# Redesigning a minibinder against the 24 kDa subunit of NADH dehydrogenase

The target is the 24 kDa subunit of NADH dehydrogenase (ubiquinone) from Sporomusaceae.

Target sequence: MVKLSICIGSACHLRGAHGVLSAFNALIDKYQVQSNVDLEGSFCQGKCTEGVVIKIDDEVITNVTKDKVYDIFMEKILGR

Starting binder: SHRRRRLLKRALRKLPGLSEDQIDDLADFLEIIVEQMSSDSERIVTIIIDEDEPYTFHFYPDGTLVVFDKDGTIIARARVR

Backbone model:
């Protein structure tokens, strides 16, 4: 079980958070790992100063863009 | 869809302490999830509104959404697909 936390909110939307969410969800569906991923959304209370910020378990990854999602997913969620 | 978004927002208004802007943002987030769900699938999403205040959004295969608070109490229910 891997916890994936993504920011909700207009400020994060303008920075591309919804595109990042959409890309992760597409991969979760493609690889059918819905039961292995605990998806979490949280409001970013003014702490998103470095682009889209996600958290995977205890690891924070900053400046996430849609084009980085595939590599993050393969490494951190699938484990290769 | 306009109908799905309206139904989602109605359910979200049952949650305490959300501004209209937050409800709009959360509806956008949930709509992405619902639109990408496979038919007859189930999805559980945790939404953190306040520090350590989780709400569980359970999307059932029949198209029903049930929202639980941190204690497991049902606080909202809607048909969303």
């Amino acid at each position: 079980m891997v916890k994936l936390s993504i920011c909700i909110g207009s400020a994060c939307h303008l920075r591309g958070a919804h595109g990042v969410l959409s890309a992760f969800n597409a991969l979760i569906d493609k690889y059918q790992v819905q039961s292995n991923v605990d998806l979490e959304g949280s409001f970013c209370q003014g702490k998103c100063t470095e682009g889209v910020v996600i958290k995977i378990d205890d690891e924070v990854i900053t400046n996430v863009t849609k084009d980085k999602v595939y590599d993050i997913f393969m490494e951190k969620i699938l484990g290769r | 869809s306009h109908r799905r978004r309206r139904l989602l927002k109605r359910a979200l208004r049952k949650l305490p302490g959300l501004s209209e802007d937050q409800i709009d943002d959360l509806a956008d987030f949930l709509e992405i999830i619902v639109e990408q769900m496979s038919s007859d699938s189930e999805r559980i999403v945790t939404i953190i509104i306040d520090e350590d205040e989780p709400y569980t959004f359970h999307f059932y295969p029949d198209g029903t959404l049930v929202v639980f608070d941190k204690d497991g109490t049902i606080i909202a229910r809607a048909r969303v697909r």

Every structure and binding outcome here is a computed prediction, with no affinity measurement behind it.

## The binder's first strand and its surroundings

Trial 1 makes S41Q in a binder loop and P54R in the second strand, where neither original residue keeps a contact with the target. The variant outperforms the start in silico and becomes the current lead. Q41 hydrogen-bonds to target Q34, R54 grazes target E40, and binder I49 now meets target F43. Longer polar side chains plausibly reach partners that serine and proline cannot, though either mutation could be responsible.

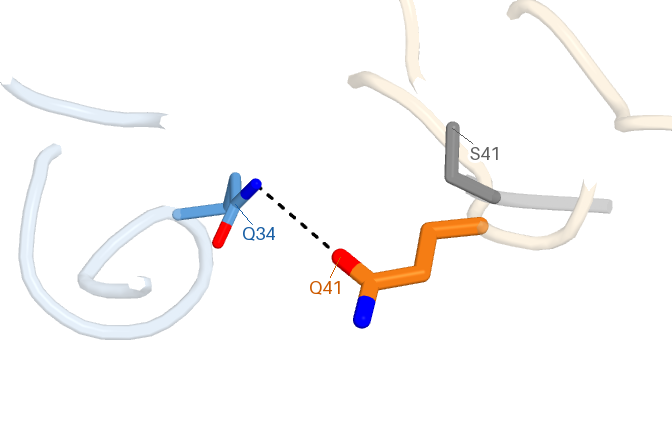
Binder mutation S41Q beside target Q34, with the old side chain gray, the new one orange and the target blue. Dashes in these pictures mark polar contacts in a single prediction; the discussion ignores those that don't recur across predictions.

Trial 2 combines Q41E, I48V and T73N. Binder Q41 bonds to target Q34, while T73 sits in a loop off the interface. I48, in the first strand, rests on target S42 and pairs its backbone with target G41 and F43. Predicted binding is about the same, and the lead stays. V48 keeps the pairing and adds contact with target E40, but E41 loses the hydrogen bond, so small effects may cancel.

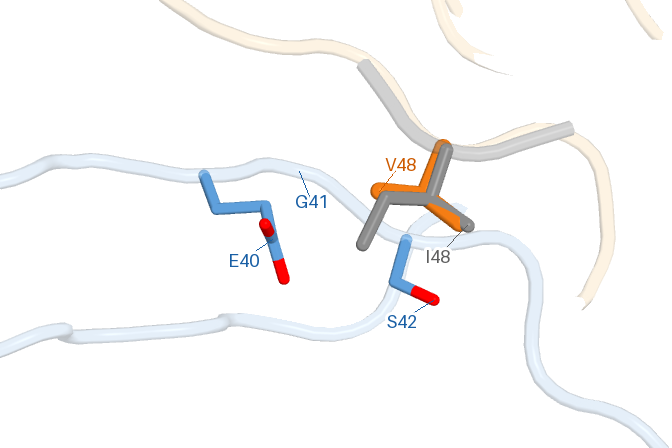
Binder mutation I48V with target E40, G41 and S42.

## The second helix and first strand around target I8 and F43

Trial 3 puts Q22W and L26F into the binder's second helix. Q22 lies against target F43, and L26 only brushes target I8 and F43. Predicted binding is far weaker. Both new rings contact target F43, and F26 also engages target I8, yet binder V45 loses target L39 and E40, and binder I47 loses target I8. The added bulk may crowd out the neighboring strand's side chains.

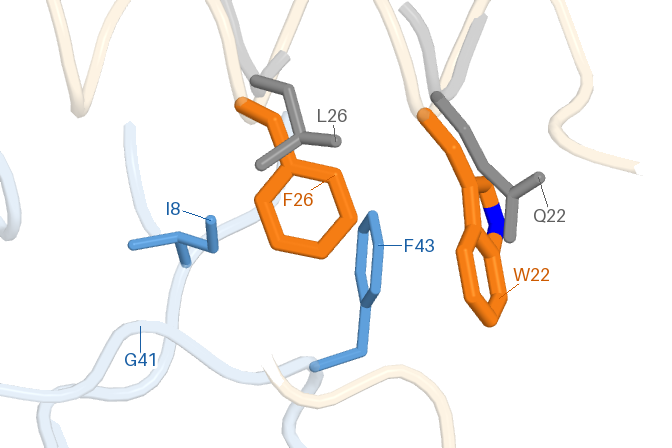
Binder mutations L26F and Q22W with target I8, G41 and F43.

Trial 4 makes L26S, Q41H and Y60L, replacing that lightly engaged leucine, the glutamine bonded to target Q34, and a second-strand tyrosine with no lasting target contact. The variant outperforms the current lead in silico, and all three mutations carry forward. S26 just skims target F43 and H41 loses the bond, but binder I47 gains target F43, and binder F29 and I48 gain target E40. A smaller residue at 26 may let its neighbors settle, though its effect is not isolated.

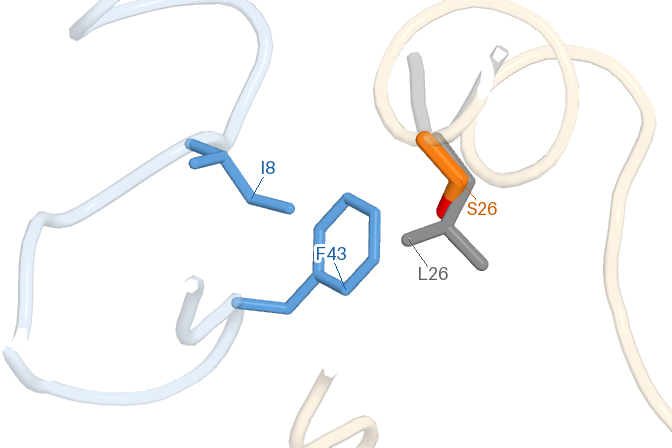
Binder mutation L26S with target I8 and F43.

Trial 5 brings F29M, R43M and I47V. The binder's F29 ring extends from the helix onto target I8, L21, E40 and G41. On the strand, R43 hydrogen-bonds to target N25 and I47 leans on target F43. This design underperforms badly in silico, and its placement is too uncertain to read contacts from. Shrinking two hydrophobic side chains while removing a polar anchor probably strips away too much interface.

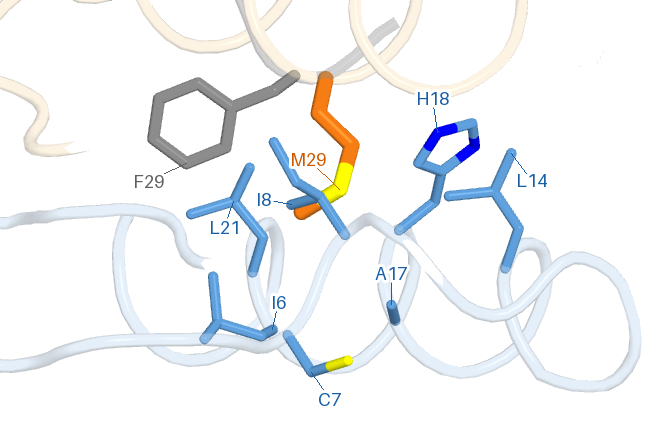
Binder mutation F29M with target residues including I8, L14, H18 and L21.

Trial 6 tests T46W, I47W and E51I. Binder T46 pairs its backbone with target L39 and G41, I47 contacts target F43, and loop residue E51 grazes target C44. Predicted binding is much weaker. W46 keeps only the bond to target L39, W47 shifts to target I8, and I51 finds no partner. Binder V45 also loses target L39, suggesting that adjacent tryptophans are too large for the strands to lie flush.

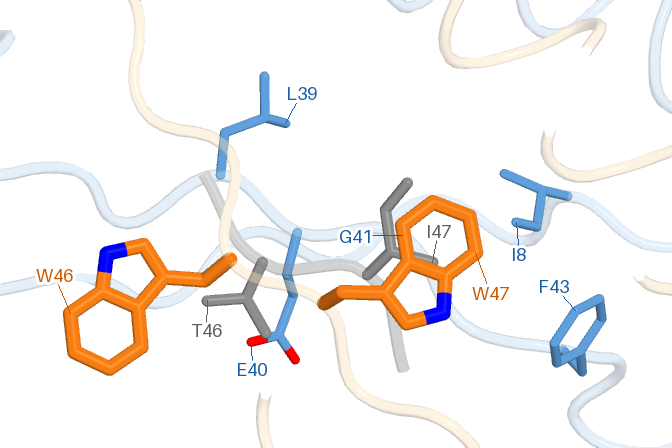
Binder mutations T46W and I47W with target I8, L39, E40, G41 and F43.

Trial 7 introduces Q22P, I33R and I47T. Binder Q22 and I47 both touch target F43, while I33, on the helix, sits loosely by target L21, N25 and L39. The result falls far below the current lead in silico, with no reliable bound arrangement. Proline can disturb a helix, arginine brings charge toward leucines, and threonine offers less hydrophobic surface; any of these could contribute.

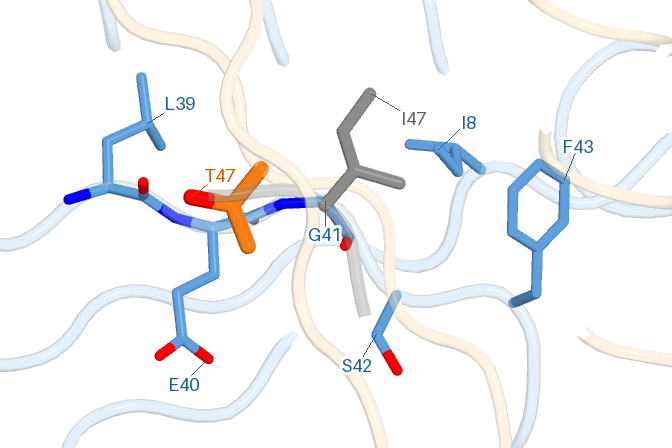
Binder mutation I47T, overlaid on the earlier design's pose, with target I8 and L39 through F43.

Trial 8 pairs Q22A with I48F. Binder Q22 rests on target F43, and I48 lies over target E40 and S42 along the paired strands. Predicted binding drops sharply. Yet A22 still reaches target F43, and F48 retains both its neighbors and its backbone bonds, so the contacts do not explain the loss.

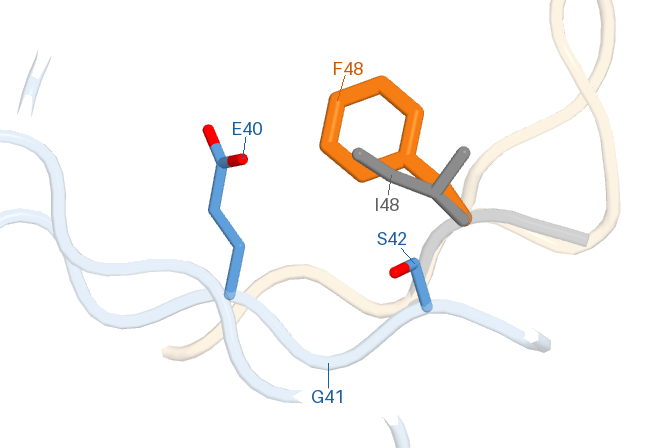
Binder mutation I48F with target E40, G41 and S42.

Trial 9 makes D28Q, R43N and I49Y. The binder's helical D28 sits against target H13 and H18, R43 bonds to target N25, and I49, on the first strand, touches target F43. The variant underperforms by a wide margin in silico. Q28 trades the histidines for target L14, N43 holds nothing, and Y49 stays on target F43. Aspartate may suit the histidines better, and asparagine is probably too short to stand in for arginine.

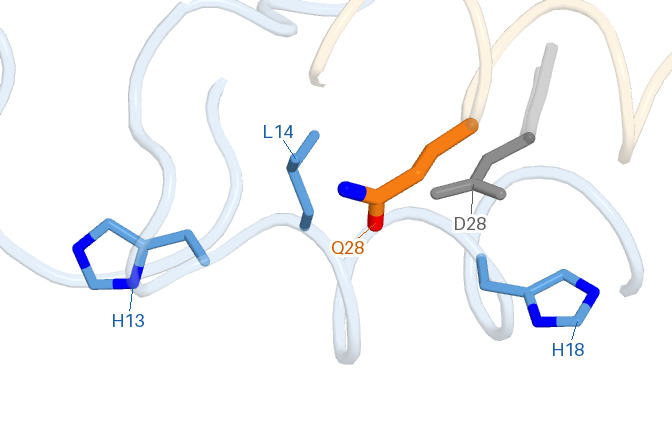
Binder mutation D28Q with target H13, L14 and H18.

## Along the target's strand, D38 to S42

Trial 10 revisits I48V, this time with A78V. Binder I48 covers target E40 and S42, whereas A78, in the fourth strand, has no regular target partner. Predicted binding is stronger, making this the current lead. V48 preserves the isoleucine's contacts, while target E40 gains contact with binder T46 and a salt bridge to binder R54. Valine suits strands and may leave more room around the glutamate. Since it brought no net gain in trial 2, however, A78V or the other sequence differences may matter.

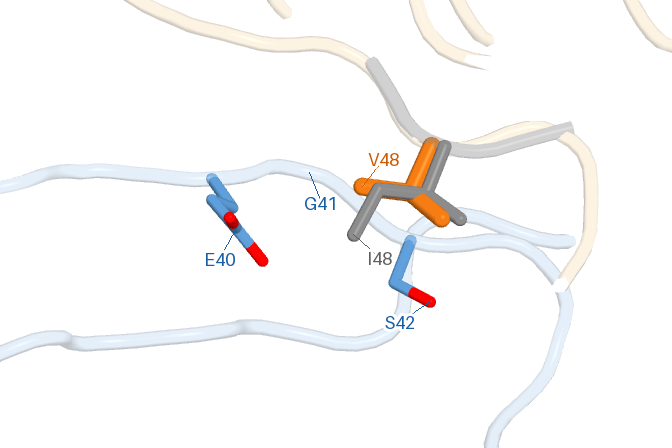
Binder mutation I48V beside target E40, G41 and S42.

Trial 11 changes the first strand with I47L and D50I. Binder I47 rests on target F43, and D50 has no settled contact. The pair underperforms in silico. L47 only skims target I8, G41 and F43, and I50 adds no contact. Leucine is as large as isoleucine but branches differently, which suggests that shape matters at 47, although D50I may share the blame.

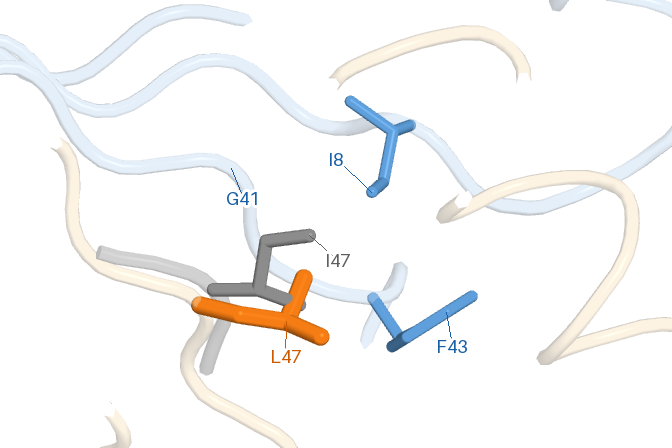
Binder mutation I47L with target I8, G41 and F43.

Trial 12 combines S38H, R43H and T46R. In the current lead, loop residue S38 is unengaged, R43 reaches target N25 and Q34, and T46 touches target E40 alongside its backbone pairing. Predicted binding is weaker, despite attractive new contacts: H38 hydrogen-bonds to target D29, and R46 keeps the pairing and forms a salt bridge with target D38. H43 loses both of the arginine's partners and R46 leaves target E40, which may outweigh those gains.

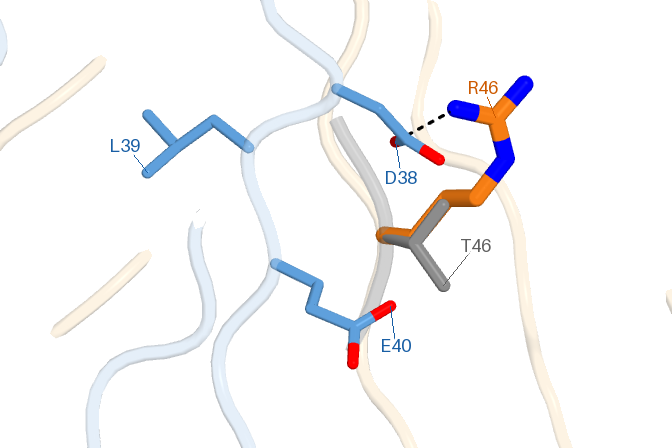
Binder mutation T46R with target D38, L39 and E40.

## The rim and outer surface

Trial 13 removes two binder charges with D50S, in the first strand, and D71N, in a loop. Neither aspartate holds on to the target. The prediction is essentially unchanged, and the lead stays. The replacements are equally unengaged, consistent with these charges contributing little to the interface.

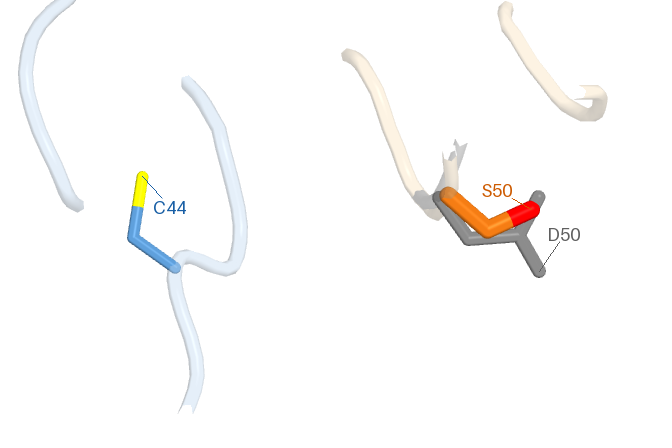
Binder mutation D50S near target C44.

Trial 14 makes D21Q, H41Q and T56I. Binder D21, in the second helix, brushes target S10; H41 in the loop and T56 in the second strand make no persistent contact. The variant outperforms the current lead in silico and replaces it. Q21 now sits against target S10, Q41 lightly touches target D29 and Q34, and I56 stays off the target. Glutamine's extra reach at 21 is a plausible reason, but the three effects cannot be separated.

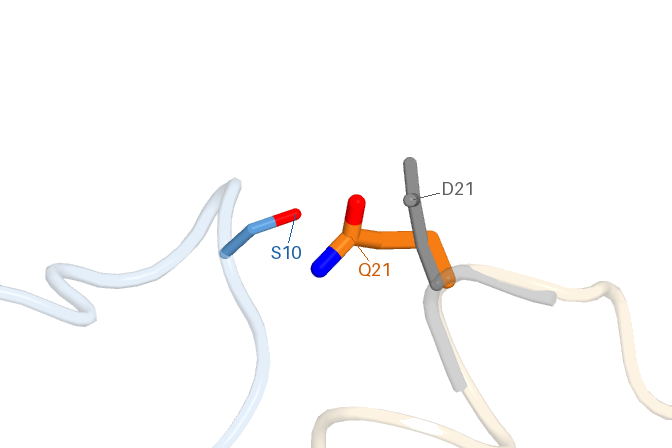
Binder mutation D21Q with target S10.

Trial 15 tries E35S in the binder's second helix, with D62G and R81N in loops. None of the original residues has a stable target partner. Predicted binding holds level, and the mutations are not kept. The new residues also make no contacts, which likely explains the indifference.

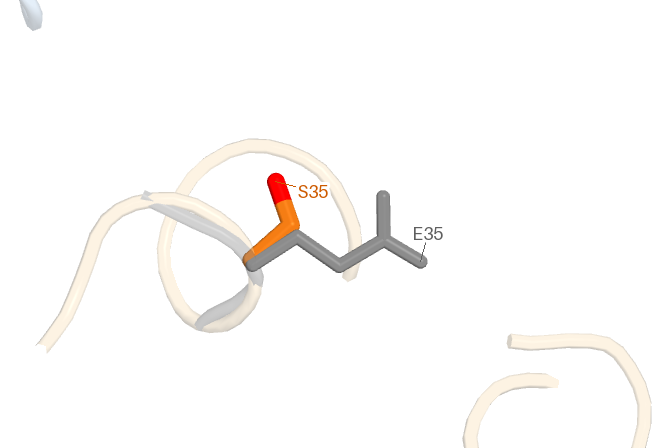
Binder mutation E35S, with no target residue near enough to draw.

Trial 16 couples R81N with K14H in the binder's first helix, replacing two basic residues outside the interface. The variant roughly ties in silico, so the lead stands. Neither new side chain engages the target. A hydrogen bond appears between binder D28 and target H18, without evident benefit.

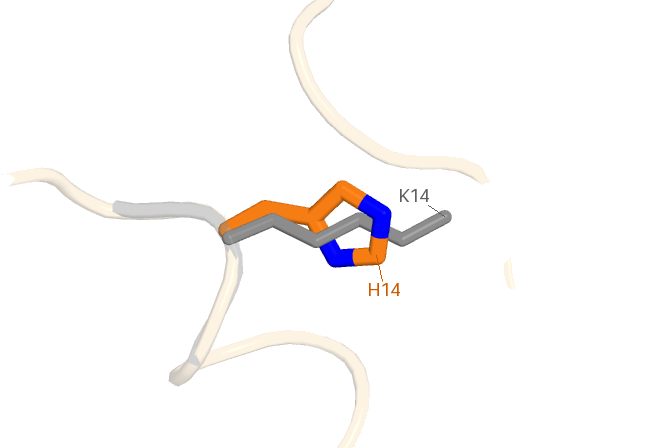
Binder mutation K14H, with no target residue within drawing distance.

## Against the target's helix, H18 to D29

Trial 17 introduces I32Q, R43K and V45K. From the binder's helix, I32 nestles against target H18, L21 and S22. On the strand, R43 engages target N25 and Q34, and V45 covers target L39. Predicted binding is far weaker. Q32 bonds to the backbone of target H18 but leaves S22, K43 has no lasting partner, and K45 hardly reaches target L39. Polar groups probably suit the two target leucines poorly, and lysine's charge does not appear to replace arginine's branched hydrogen-bonding tip.

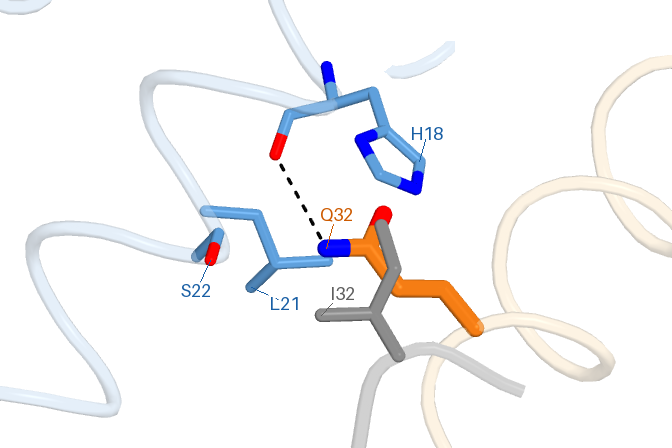
Binder mutation I32Q with target H18, L21 and S22.

Trial 18 pairs S26T with R43M. Binder S26 lies loosely by target I8 and F43, while R43 bonds to target N25 and rests on Q34. The variant underperforms the current lead in silico. T26 makes the same faint contacts as serine, whereas M43 moves to target L39, and binder I33 trades target N25 for L21 and L39. The added hydrophobic contact seemingly fails to repay the lost hydrogen bond, though S26T could also contribute.

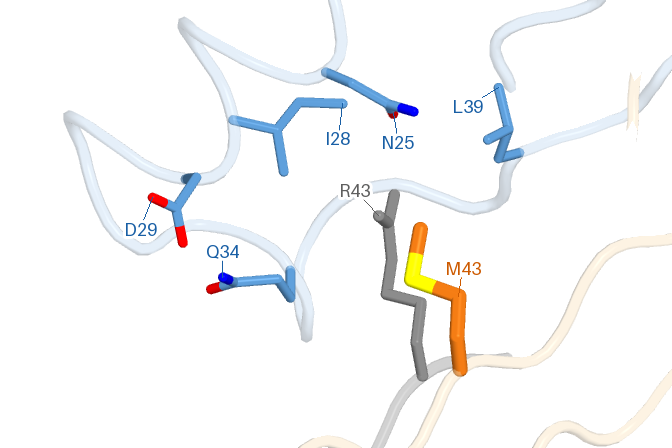
Binder mutation R43M with target N25, I28, D29, Q34 and L39.

## The whole interface

The best design is the one from trial 14, with far stronger predicted binding than the start and a confidently modelled interface. It carries D21Q, L26S, S41Q, I48V, P54R, T56I, Y60L and A78V.

Final binder: SHRRRRLLKRALRKLPGLSEQQIDDSADFLEIIVEQMSSDQERIVTIVIDEDERYIFHFLPDGTLVVFDKDGTIIARVRVR

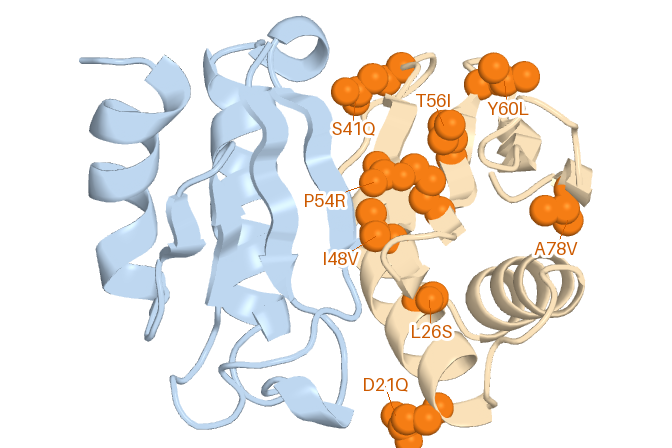
The final complex, with the target pale blue, the binder pale orange and side chains that differ from the start as orange spheres.

The predictions favor a binder that pairs one strand with the target's strand and lays a helix alongside. Because every trial changes several residues, the preferences at single positions are inferences.

On the strand, the backbones of binder T46 and V48 bond to target L39, G41 and F43. Compact, beta-branched side chains are favored here: binder V45 against target L39, and binder I47 and I49 against target F43. On the helix, the favored pattern is an aromatic F29 over target I8 and L21, an aliphatic I32 against target H18, L21 and S22, and a small residue at 26.

Polar residues border this hydrophobic center. Binder Q21 and D25 meet target S10, binder Q22 meets target F43, binder D28 meets target H18, and binder Q36 bonds to target S22 and N25. Arginine is favored at binder 54, opposite target E40, and at binder 43, where no replacement tried keeps the bond to target N25.

The predictions argue against crowding the helix and paired strand with new aromatic rings, or putting polar side chains against target L21 and L39. Every variant that replaces binder Q22, R43 or I47 underperforms in silico, even when it gains contacts. They favor keeping that core intact and making modest adjustments of size and reach around it.